Biochemist: A tyrosine on a loop of our target, a CbrC family protein, is touched by a loop, a strand and helices of a 79-residue minibinder.

The target is: MSELPKFKYQPNALELGIIEKKNIDCPVCEKNREYAYSGGIYAVEEVEFICPWCIADGSAAEKYDGMYVDDASCEEVSDQNKLTELVTKTPNYVSWQQEVWLAHHDDYCSFERYVGWKEIKHLKENLSDDIERIKSEYGLSQSEFEQYLVNDGGMQGYLFKCLHCDQHRLHIDTN

The starting binder is: MSKKKLRAIDADGNVKYVPIEAIEKVPIEKLEKLLKEKDNPELQVDEDGNITIANLKSITVRRLLKKALEKKLLKEKKK

Computed backbone of the complex, before any changes:
């Protein structure tokens, strides 16, 4: 069997359940596969499952004329090829509202994991700019931010990591 | 399987999340008009959830509109 593709911007897809071990007949390559992505694609045609191989080589996005990530929800980077890889060849994470994809060093960050405050408190200084931005946006005190941000809760955190340094980035949404 | 939704702004300035199916419901004449528009900073909807302005800076939105128009024009030719 072919080795499971790795995704630069979604390195933990299997661990996080974004890609799951599941037998499918992939509608794109028409092969029986042992892994499936069910996180959806921005396309007019409805798509239930796509195998990771057809994500990685871009064939699924081409077949459905679709994108996994809305480019309007991505931070700007100068290299269009990075955007193309993200939106056409990267499985998306699951979120309460439309996703956001964060960048650092003129490249997209990798999606690391779903978080609440407990999971990121050791990164408080590293994430300080994003935490202050979120607190301002939502009108929260620090204690409210720490209380409301709960993994699998109503205020959900999404932790990203720069591919080029030790910086992390934080996005949050609410249900 | 969760379906993707797009962020949009209604007439009162409130954020709404619009299902992709809303694009498929746009009539041909309106799709053609939307695709000719310039400088659309955000996807906009009316009080009934109908798309009134499209964000053509978004490659995703532009491709969805073009694909919906193509699909509808094909159906018109088969009638």
């Amino acid at each position: 069997m072919s080795e499971l593709p790795k995704f630069k911007y979604q390195p933990n897809a299997l661990e996080l359940g974004i890609i799951e071990k599941k037998n499918i007949d992939c509608p794109v390559c028409e092969k029986n596969r042992e892994y499936a992505y069910s996180g959806g694609i921005y396309a007019v045609e409805e798509v239930e499952f796509i195998c990771p191989w057809c994500i990685a080589d871009g064939s699924a996005a081409e077949k459905y004329d679709g994108m996994y990530v809305d480019d309007a929800s991505c931070e700007e980077v100068s290299d269009q090829n990075k955007l193309t890889e993200l939106v056409t060849k990267t499985p998306n994470y699951v979120s309460w509202q439309q996703e956001v994809w964060l960048a650092h060093h003129d490249d997209y960050c990798s999606f690391e994991r779903y978080v609440g405050w407990k999971e990121i408190k050791h990164l408080k200084e590293n994430l300080s700019d994003d935490i202050e931005r979120i607190k301002s946006e939502y009108g929260l005190s620090q204690s409210e931010f720490e209380q409301y941000l709960v993994n699998d809760g109503g205020m959900q955190g999404y932790l990203f990591k720069c591919l080029h340094c030790d910086q992390h980035r934080l996005h949050i949404d609410t249900n | 399987m969760s379906k993707k939704k797009l962020r949009a702004i209604d007439a009162d300035g409130n954020v709404k999340y619009v299902p992709i199916e809303a694009i498929e419901k746009v009539p041909i004449e309106k799709l053609e008009k939307l695709l000719k528009e310039k400088d659309n900073p955000e996807l906009q909807v009316d009080e009934d959830g109908n798309i009134t302005i499209a964000n053509l800076k978004s490659i995703t939105v532009r491709r969805l509109l073009k694909k919906a128009l193509e699909k509808k024009l094909l159906k018109e030719k088969k009638k």

What surrounds that tyrosine?

Structural biologist: Binder Lys4, Leu6, Ile20 and Thr60 gather around it, target Tyr42. Nearby, the target offers nonpolar Val44 and Met67 and acidic Asp70 and Asp71. All structures and outcomes here are computed predictions, untested by experiment.

Biochemist: True or false: relative to the starting binder, K5Q+R7K+E24L would favor binding.

Structural biologist: True, as predicted, and it becomes the current lead. Binder Lys5 only grazes target Tyr42 and Gln98, whereas Gln5 makes backbone hydrogen bonds to both, suggesting a better-seated first strand. Binder positions 7 and 24 keep their contacts, Lys4 gains a hydrogen bond to target Tyr68's backbone, and Lys3 loses its salt bridge to target Glu46.

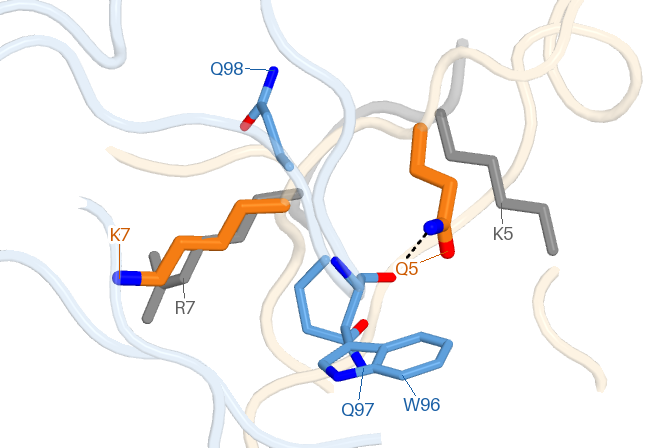
K5Q+R7K, with old side chains gray, new ones orange, and target Trp96, Gln97 and Gln98 blue. Dashes in these pictures mark polar contacts in a single prediction; a bond that most other predictions lack is treated as absent in the text.

Biochemist: Can L6V+K7S be regarded as beneficial for engaging the target?

Structural biologist: No, it is predicted to be severely detrimental. Binder Leu6 rests against target Tyr42 and Lys7's backbone bonds to target Gln98, but the variant has no reliable placement. Valine may be too short to cover the ring.

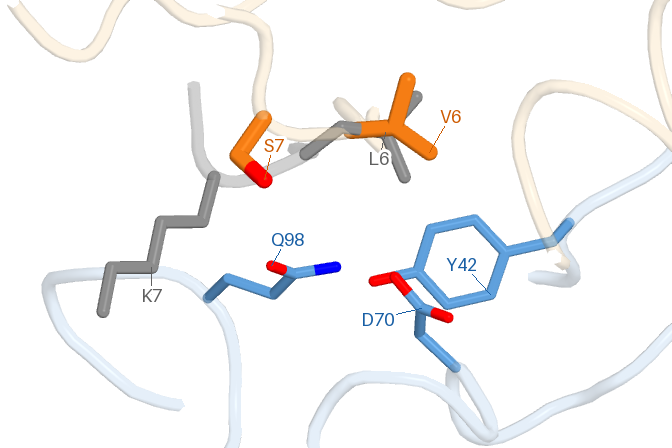
L6V+K7S beside target Tyr42, Asp70 and Gln98.

Biochemist: Before I order I59V+R63Y, does it hurt binding?

Structural biologist: Yes, predicted binding suffers badly. Binder Ile59 and Arg63 both touch target Met67, and tyrosine cannot reproduce the arginine's salt bridge to target Asp65. No convincing complex emerges, so the cause stays uncertain.

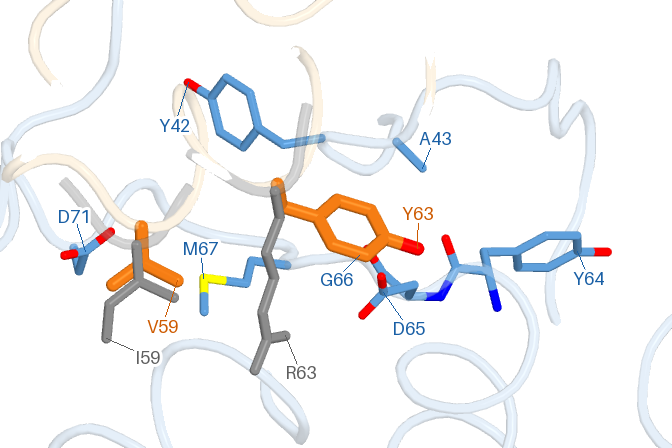
I59V+R63Y laid onto the earlier design's pose, near target Asp65, Met67 and Asp71.

Biochemist: Does I53G+I59E give the target a stronger partner than the current lead?

Structural biologist: Yes, a stronger predicted partner, and both changes carry forward. Binder Glu59 keeps isoleucine's contact with target Met67 and backbone bond to target Asp71, but no longer packs against that aspartate. Binder Arg63 leaves the methionine, and position 53 has no lasting target contact. The contacts don't explain the gain.

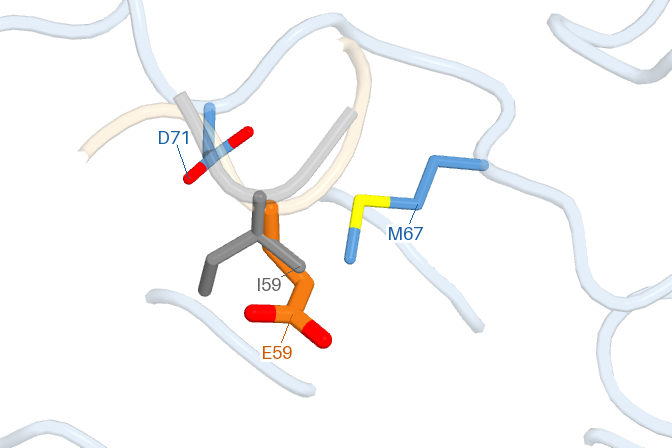
I59E beside target Met67 and Asp71.

Biochemist: True or false: E59F+K78L would favor binding over the current lead.

Structural biologist: False; it is expected to disfavor binding. Binder Phe59 restores packing against target Asp71, while position 78 stays off the interface. Extra packing alone apparently isn't enough.

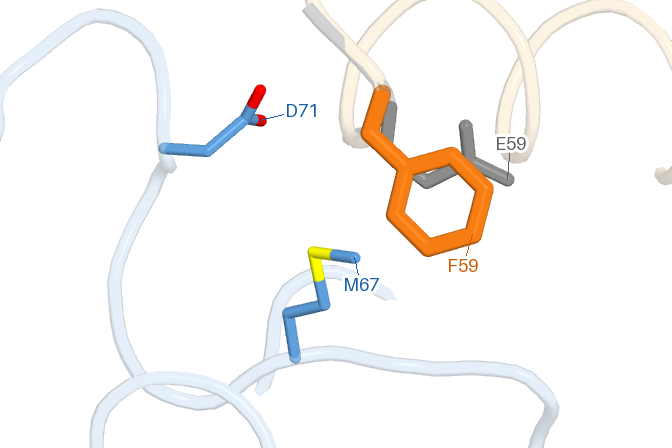
E59F beside target Met67 and Asp71.

Biochemist: Can K4N+L6Y be considered beneficial?

Structural biologist: No, it is strongly detrimental in the model, leaving no dependable pose. Binder Lys4 lies along target Gly40, Ile41 and Tyr42, and binder Leu6 meets that same tyrosine. Either replacement could disturb the fit.

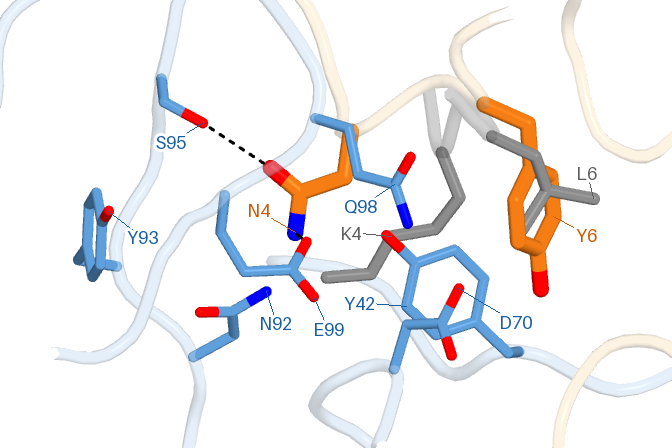
K4N+L6Y near target Tyr42, Asp70 and Gln98.

Biochemist: Before K4T+L24M goes on the order sheet, does it hurt binding?

Structural biologist: No, it is predicted to be essentially neutral, so the current lead stays. Binder Thr4 retains lysine's packing but loses the bond to target Tyr68, and binder Met24 touches target Val44 as leucine does. New contacts from binder Met1 and Lys3 may compensate.

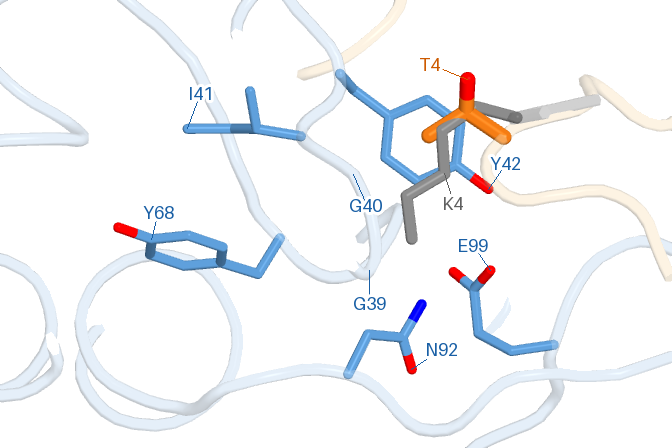
K4T near target Gly40, Ile41, Tyr42 and Tyr68.

Biochemist: Could you check whether L24E+K77L makes a stronger partner?

Structural biologist: It makes a weaker one, by prediction. Binder Glu24 still reaches target Val44, and binder position 77 has no stable target contact. My inference is that nonpolar valine prefers leucine or methionine to a charged neighbor.

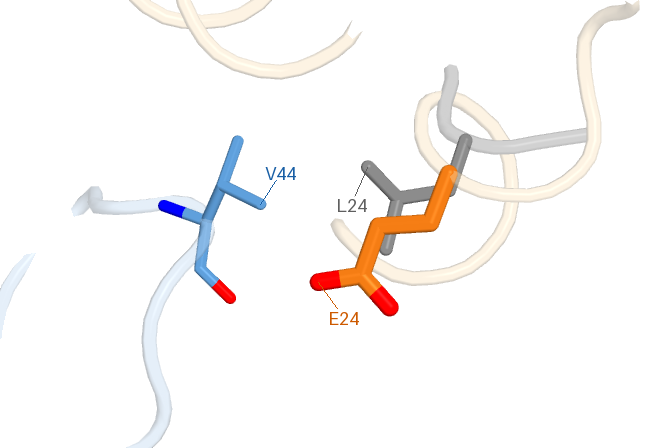
L24E beside target Val44.

Biochemist: True or false: L6F+R63V would favor binding.

Structural biologist: True in the model, and this becomes the current lead. Binder Phe6 keeps leucine's contact with target Tyr42 and extends to Asp70, so the larger ring plausibly fills the space better. Binder Val63 touches target Asp65 without arginine's salt bridge. Binder Leu64 and Lys67 gain packing, while Gln5 trades its bond to target Gln98 for contact with Gln97. Neither change alone can take the credit.

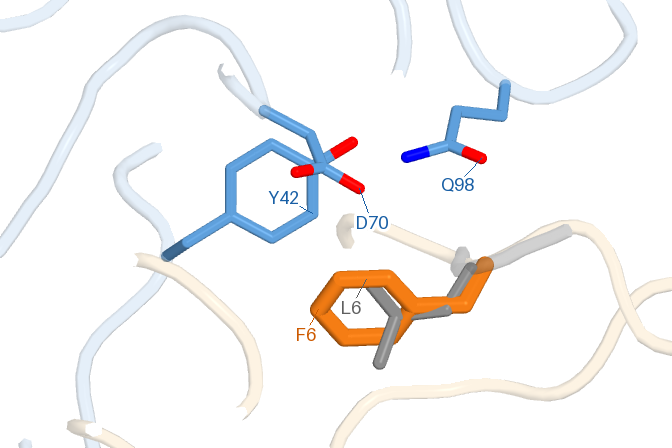
L6F beside target Tyr42, Asp70 and Gln98.

Biochemist: Is Q5L+F6Q beneficial for engagement?

Structural biologist: No, it is computed to be detrimental. Binder Leu5 loses glutamine's hydrogen bond to target Trp96's backbone and its contact with target Gln97. Binder Gln6 hydrogen-bonds to target Asp70 where phenylalanine packs, which apparently doesn't compensate.

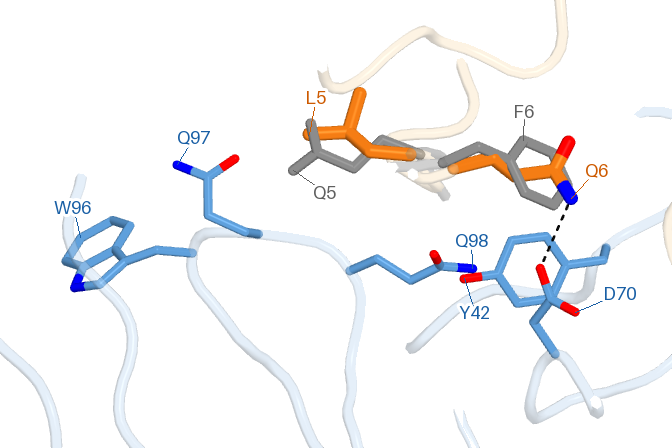
Q5L+F6Q near target Tyr42, Asp70, Trp96 and Gln97.

Biochemist: Before I order Q5H+T60K, does binding suffer?

Structural biologist: Yes, predicted binding suffers greatly, with no trustworthy arrangement. Binder Thr60 nestles against target Tyr42 and hydrogen-bonds to target Asp70 and Asp71. A long lysine probably fits poorly despite its complementary charge, though replacing binder Gln5 may also matter.

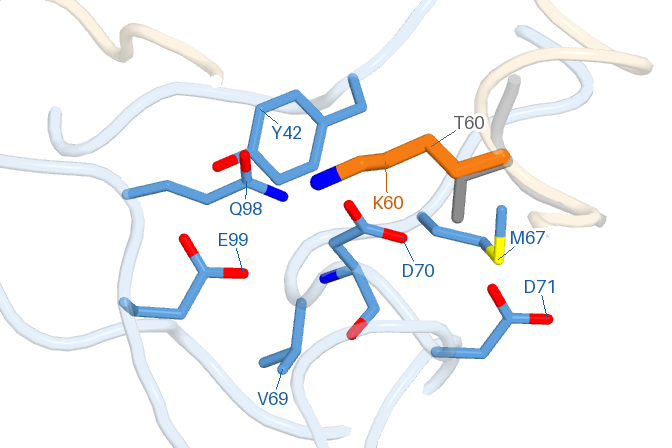
T60K near target Tyr42, Asp70 and Asp71.

Biochemist: Does K4I+E59N give the target a stronger partner?

Structural biologist: No, a far weaker one in the prediction. Binder Ile4 keeps lysine's packing partners. Binder Asn59 holds the backbone bond to target Asp71 but loses target Met67, perhaps because it is shorter. That may explain only part of the drop.

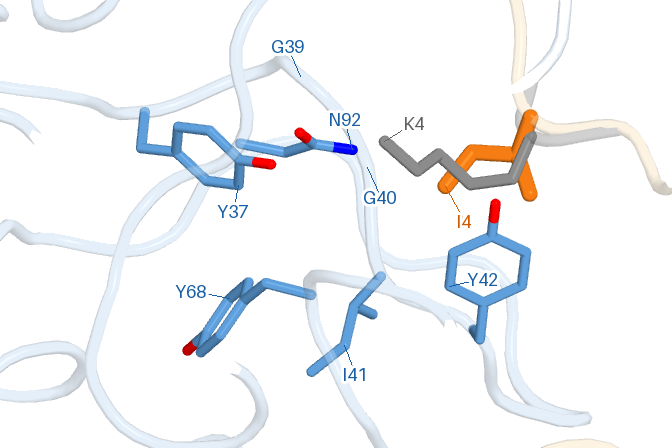
K4I beside target Gly40, Ile41 and Tyr42.

Biochemist: True or false: T60K+K67Y would favor binding.

Structural biologist: False; it is predicted to disfavor binding sharply, and the docking becomes uncertain. Binder Lys67 contacts target Val44 and Asp65, so replacing it could matter, but both steps containing T60K fare badly, which casts suspicion on losing the threonine.

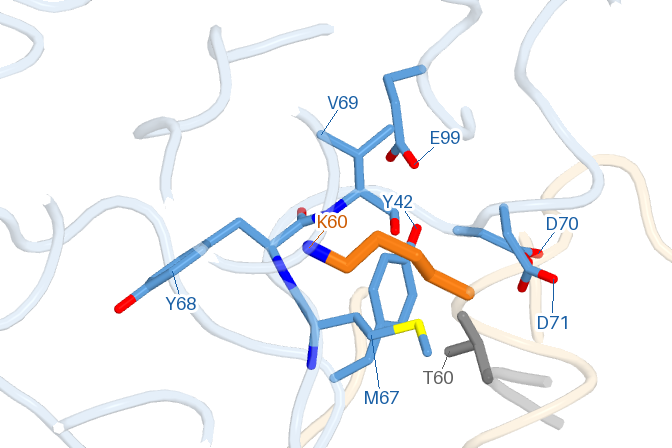
T60K laid onto the earlier design's pose, near target Tyr42, Asp70 and Asp71.

Biochemist: Can K4Q+Q5V be regarded as beneficial?

Structural biologist: No, the modelled effect is detrimental. Binder Gln4 adds a hydrogen bond to target Ile41's backbone, but binder Val5 cannot make glutamine's bond to target Trp96, and binder Phe6 slips off target Asp70. Those losses may outweigh the gain.

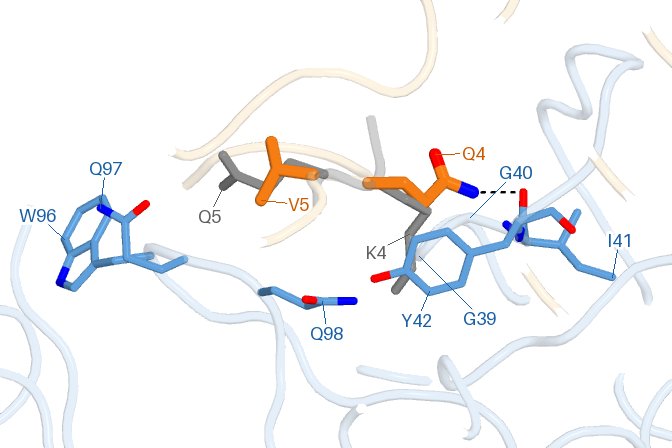
K4Q+Q5V near target Ile41, Tyr42 and Trp96.

Biochemist: Before I add Y17E+V45F+S58N to the order, does it hurt binding?

Structural biologist: Yes, severely in the prediction, which finds no settled pose. In the current lead, binder Tyr17 lies against target Gln97 and Gln98, and binder Ser58 hydrogen-bonds to target Asp70. Binder Val45 has no steady target contact but could affect the fold. I cannot separate these effects.

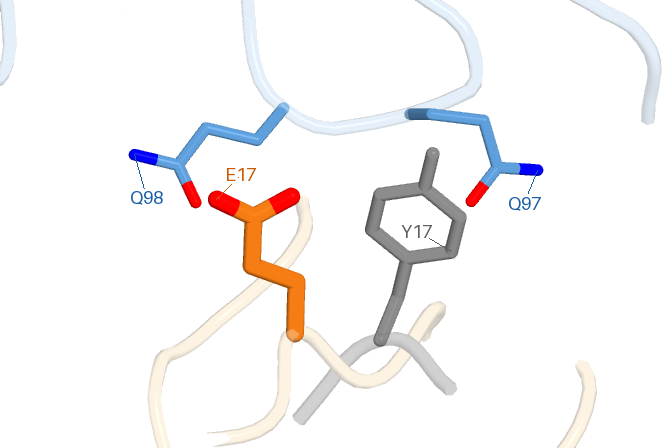
Y17E beside target Gln97 and Gln98.

Biochemist: Could you check whether Q5K+F6V makes a stronger partner?

Structural biologist: It makes a much weaker predicted partner. Binder Lys5 has backbone bonds to target Tyr42 and Gln98 but loses target Trp96 and Gln97. Binder Val6 keeps target Tyr42 but not Asp70, again suggesting that valine is too small.

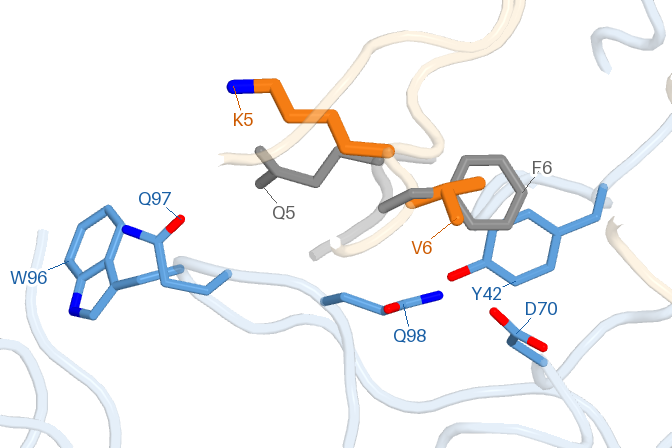
Q5K+F6V near target Tyr42, Asp70, Trp96 and Gln98.

Biochemist: True or false: K4V+S58A would favor binding.

Structural biologist: False; expected binding falls steeply, without a credible pose. Alanine lacks the hydroxyl that binder Ser58 offers target Asp70. That is a plausible cause, though valine at binder position 4 may contribute.

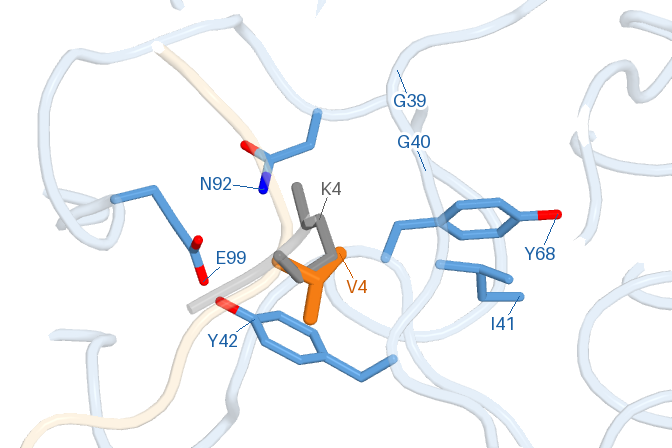
K4V laid onto the earlier design's pose, near target Gly40, Ile41 and Tyr42.

Biochemist: Is K4T+V26M beneficial for engagement?

Structural biologist: Yes, it is predicted to be beneficial, and both changes are kept. Binder Thr4 packs where lysine does, and position 26 stays off the interface. Binder Gln5 regains its backbone bond to target Gln98, although binder Lys67 leaves target Val44 and binder Glu59 nears the like-charged target Asp71. Since K4T+L24M is neutral on an earlier lead, I cannot credit threonine alone.

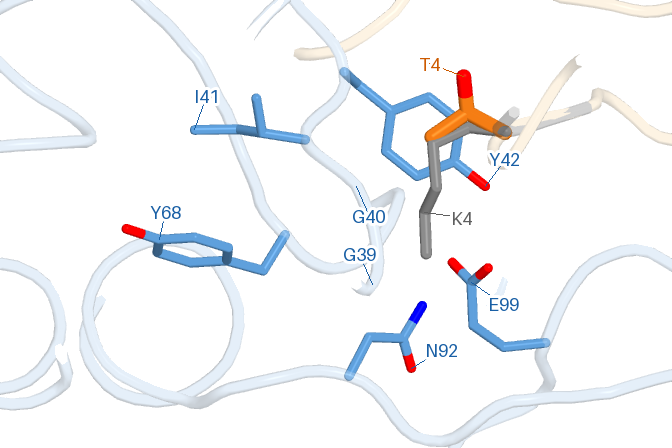
K4T beside target Gly40, Ile41 and Tyr42.

Biochemist: Which design is best overall?

Structural biologist: The current lead, carrying K4T+K5Q+L6F+R7K+E24L+V26M+I53G+I59E+R63V. It is predicted to bind far better than the start, with a confidently modelled interface.

Its sequence is: MSKTQFKAIDADGNVKYVPIEAILKMPIEKLEKLLKEKDNPELQVDEDGNITGANLKSETVRVLLKKALEKKLLKEKKK

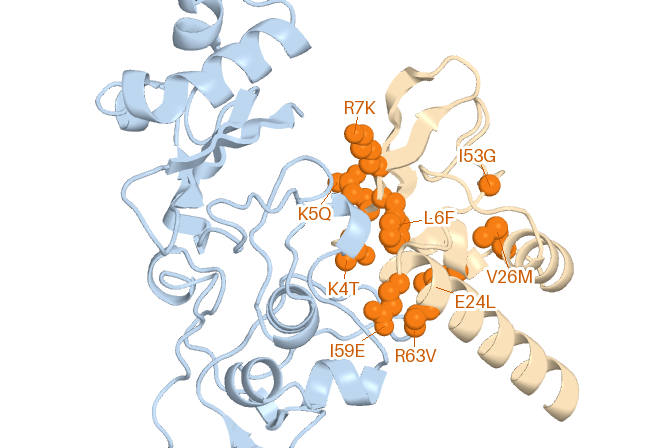
The whole final complex, with the target pale blue, the binder pale orange and side chains that differ from the start as orange spheres.

Biochemist: What does this target want from a binder?

Structural biologist: The predictions favor enclosing target Tyr42 and hydrogen-bonding to the surrounding loops, though grouped changes make each preference an inference. On the binder's first strand, they favor Gln5, whose side chain reaches target Trp96's backbone, and a large nonpolar Phe6. Binder Ser58 and Thr60 supply small hydroxyl side chains for target Asp70 and Asp71.

Around that core, the favored binders have threonine or lysine at 4, Tyr17 against target Gln97 and Gln98, leucine or methionine at 24 against target Val44, and Glu59 reaching target Met67. The predictions argue against valine at binder position 6, glutamate at 24, lysine at 60, and giving up Gln5 or Ser58. Even beside the target's acidic residues, they seem to favor close fit and hydrogen bonds over added positive charge.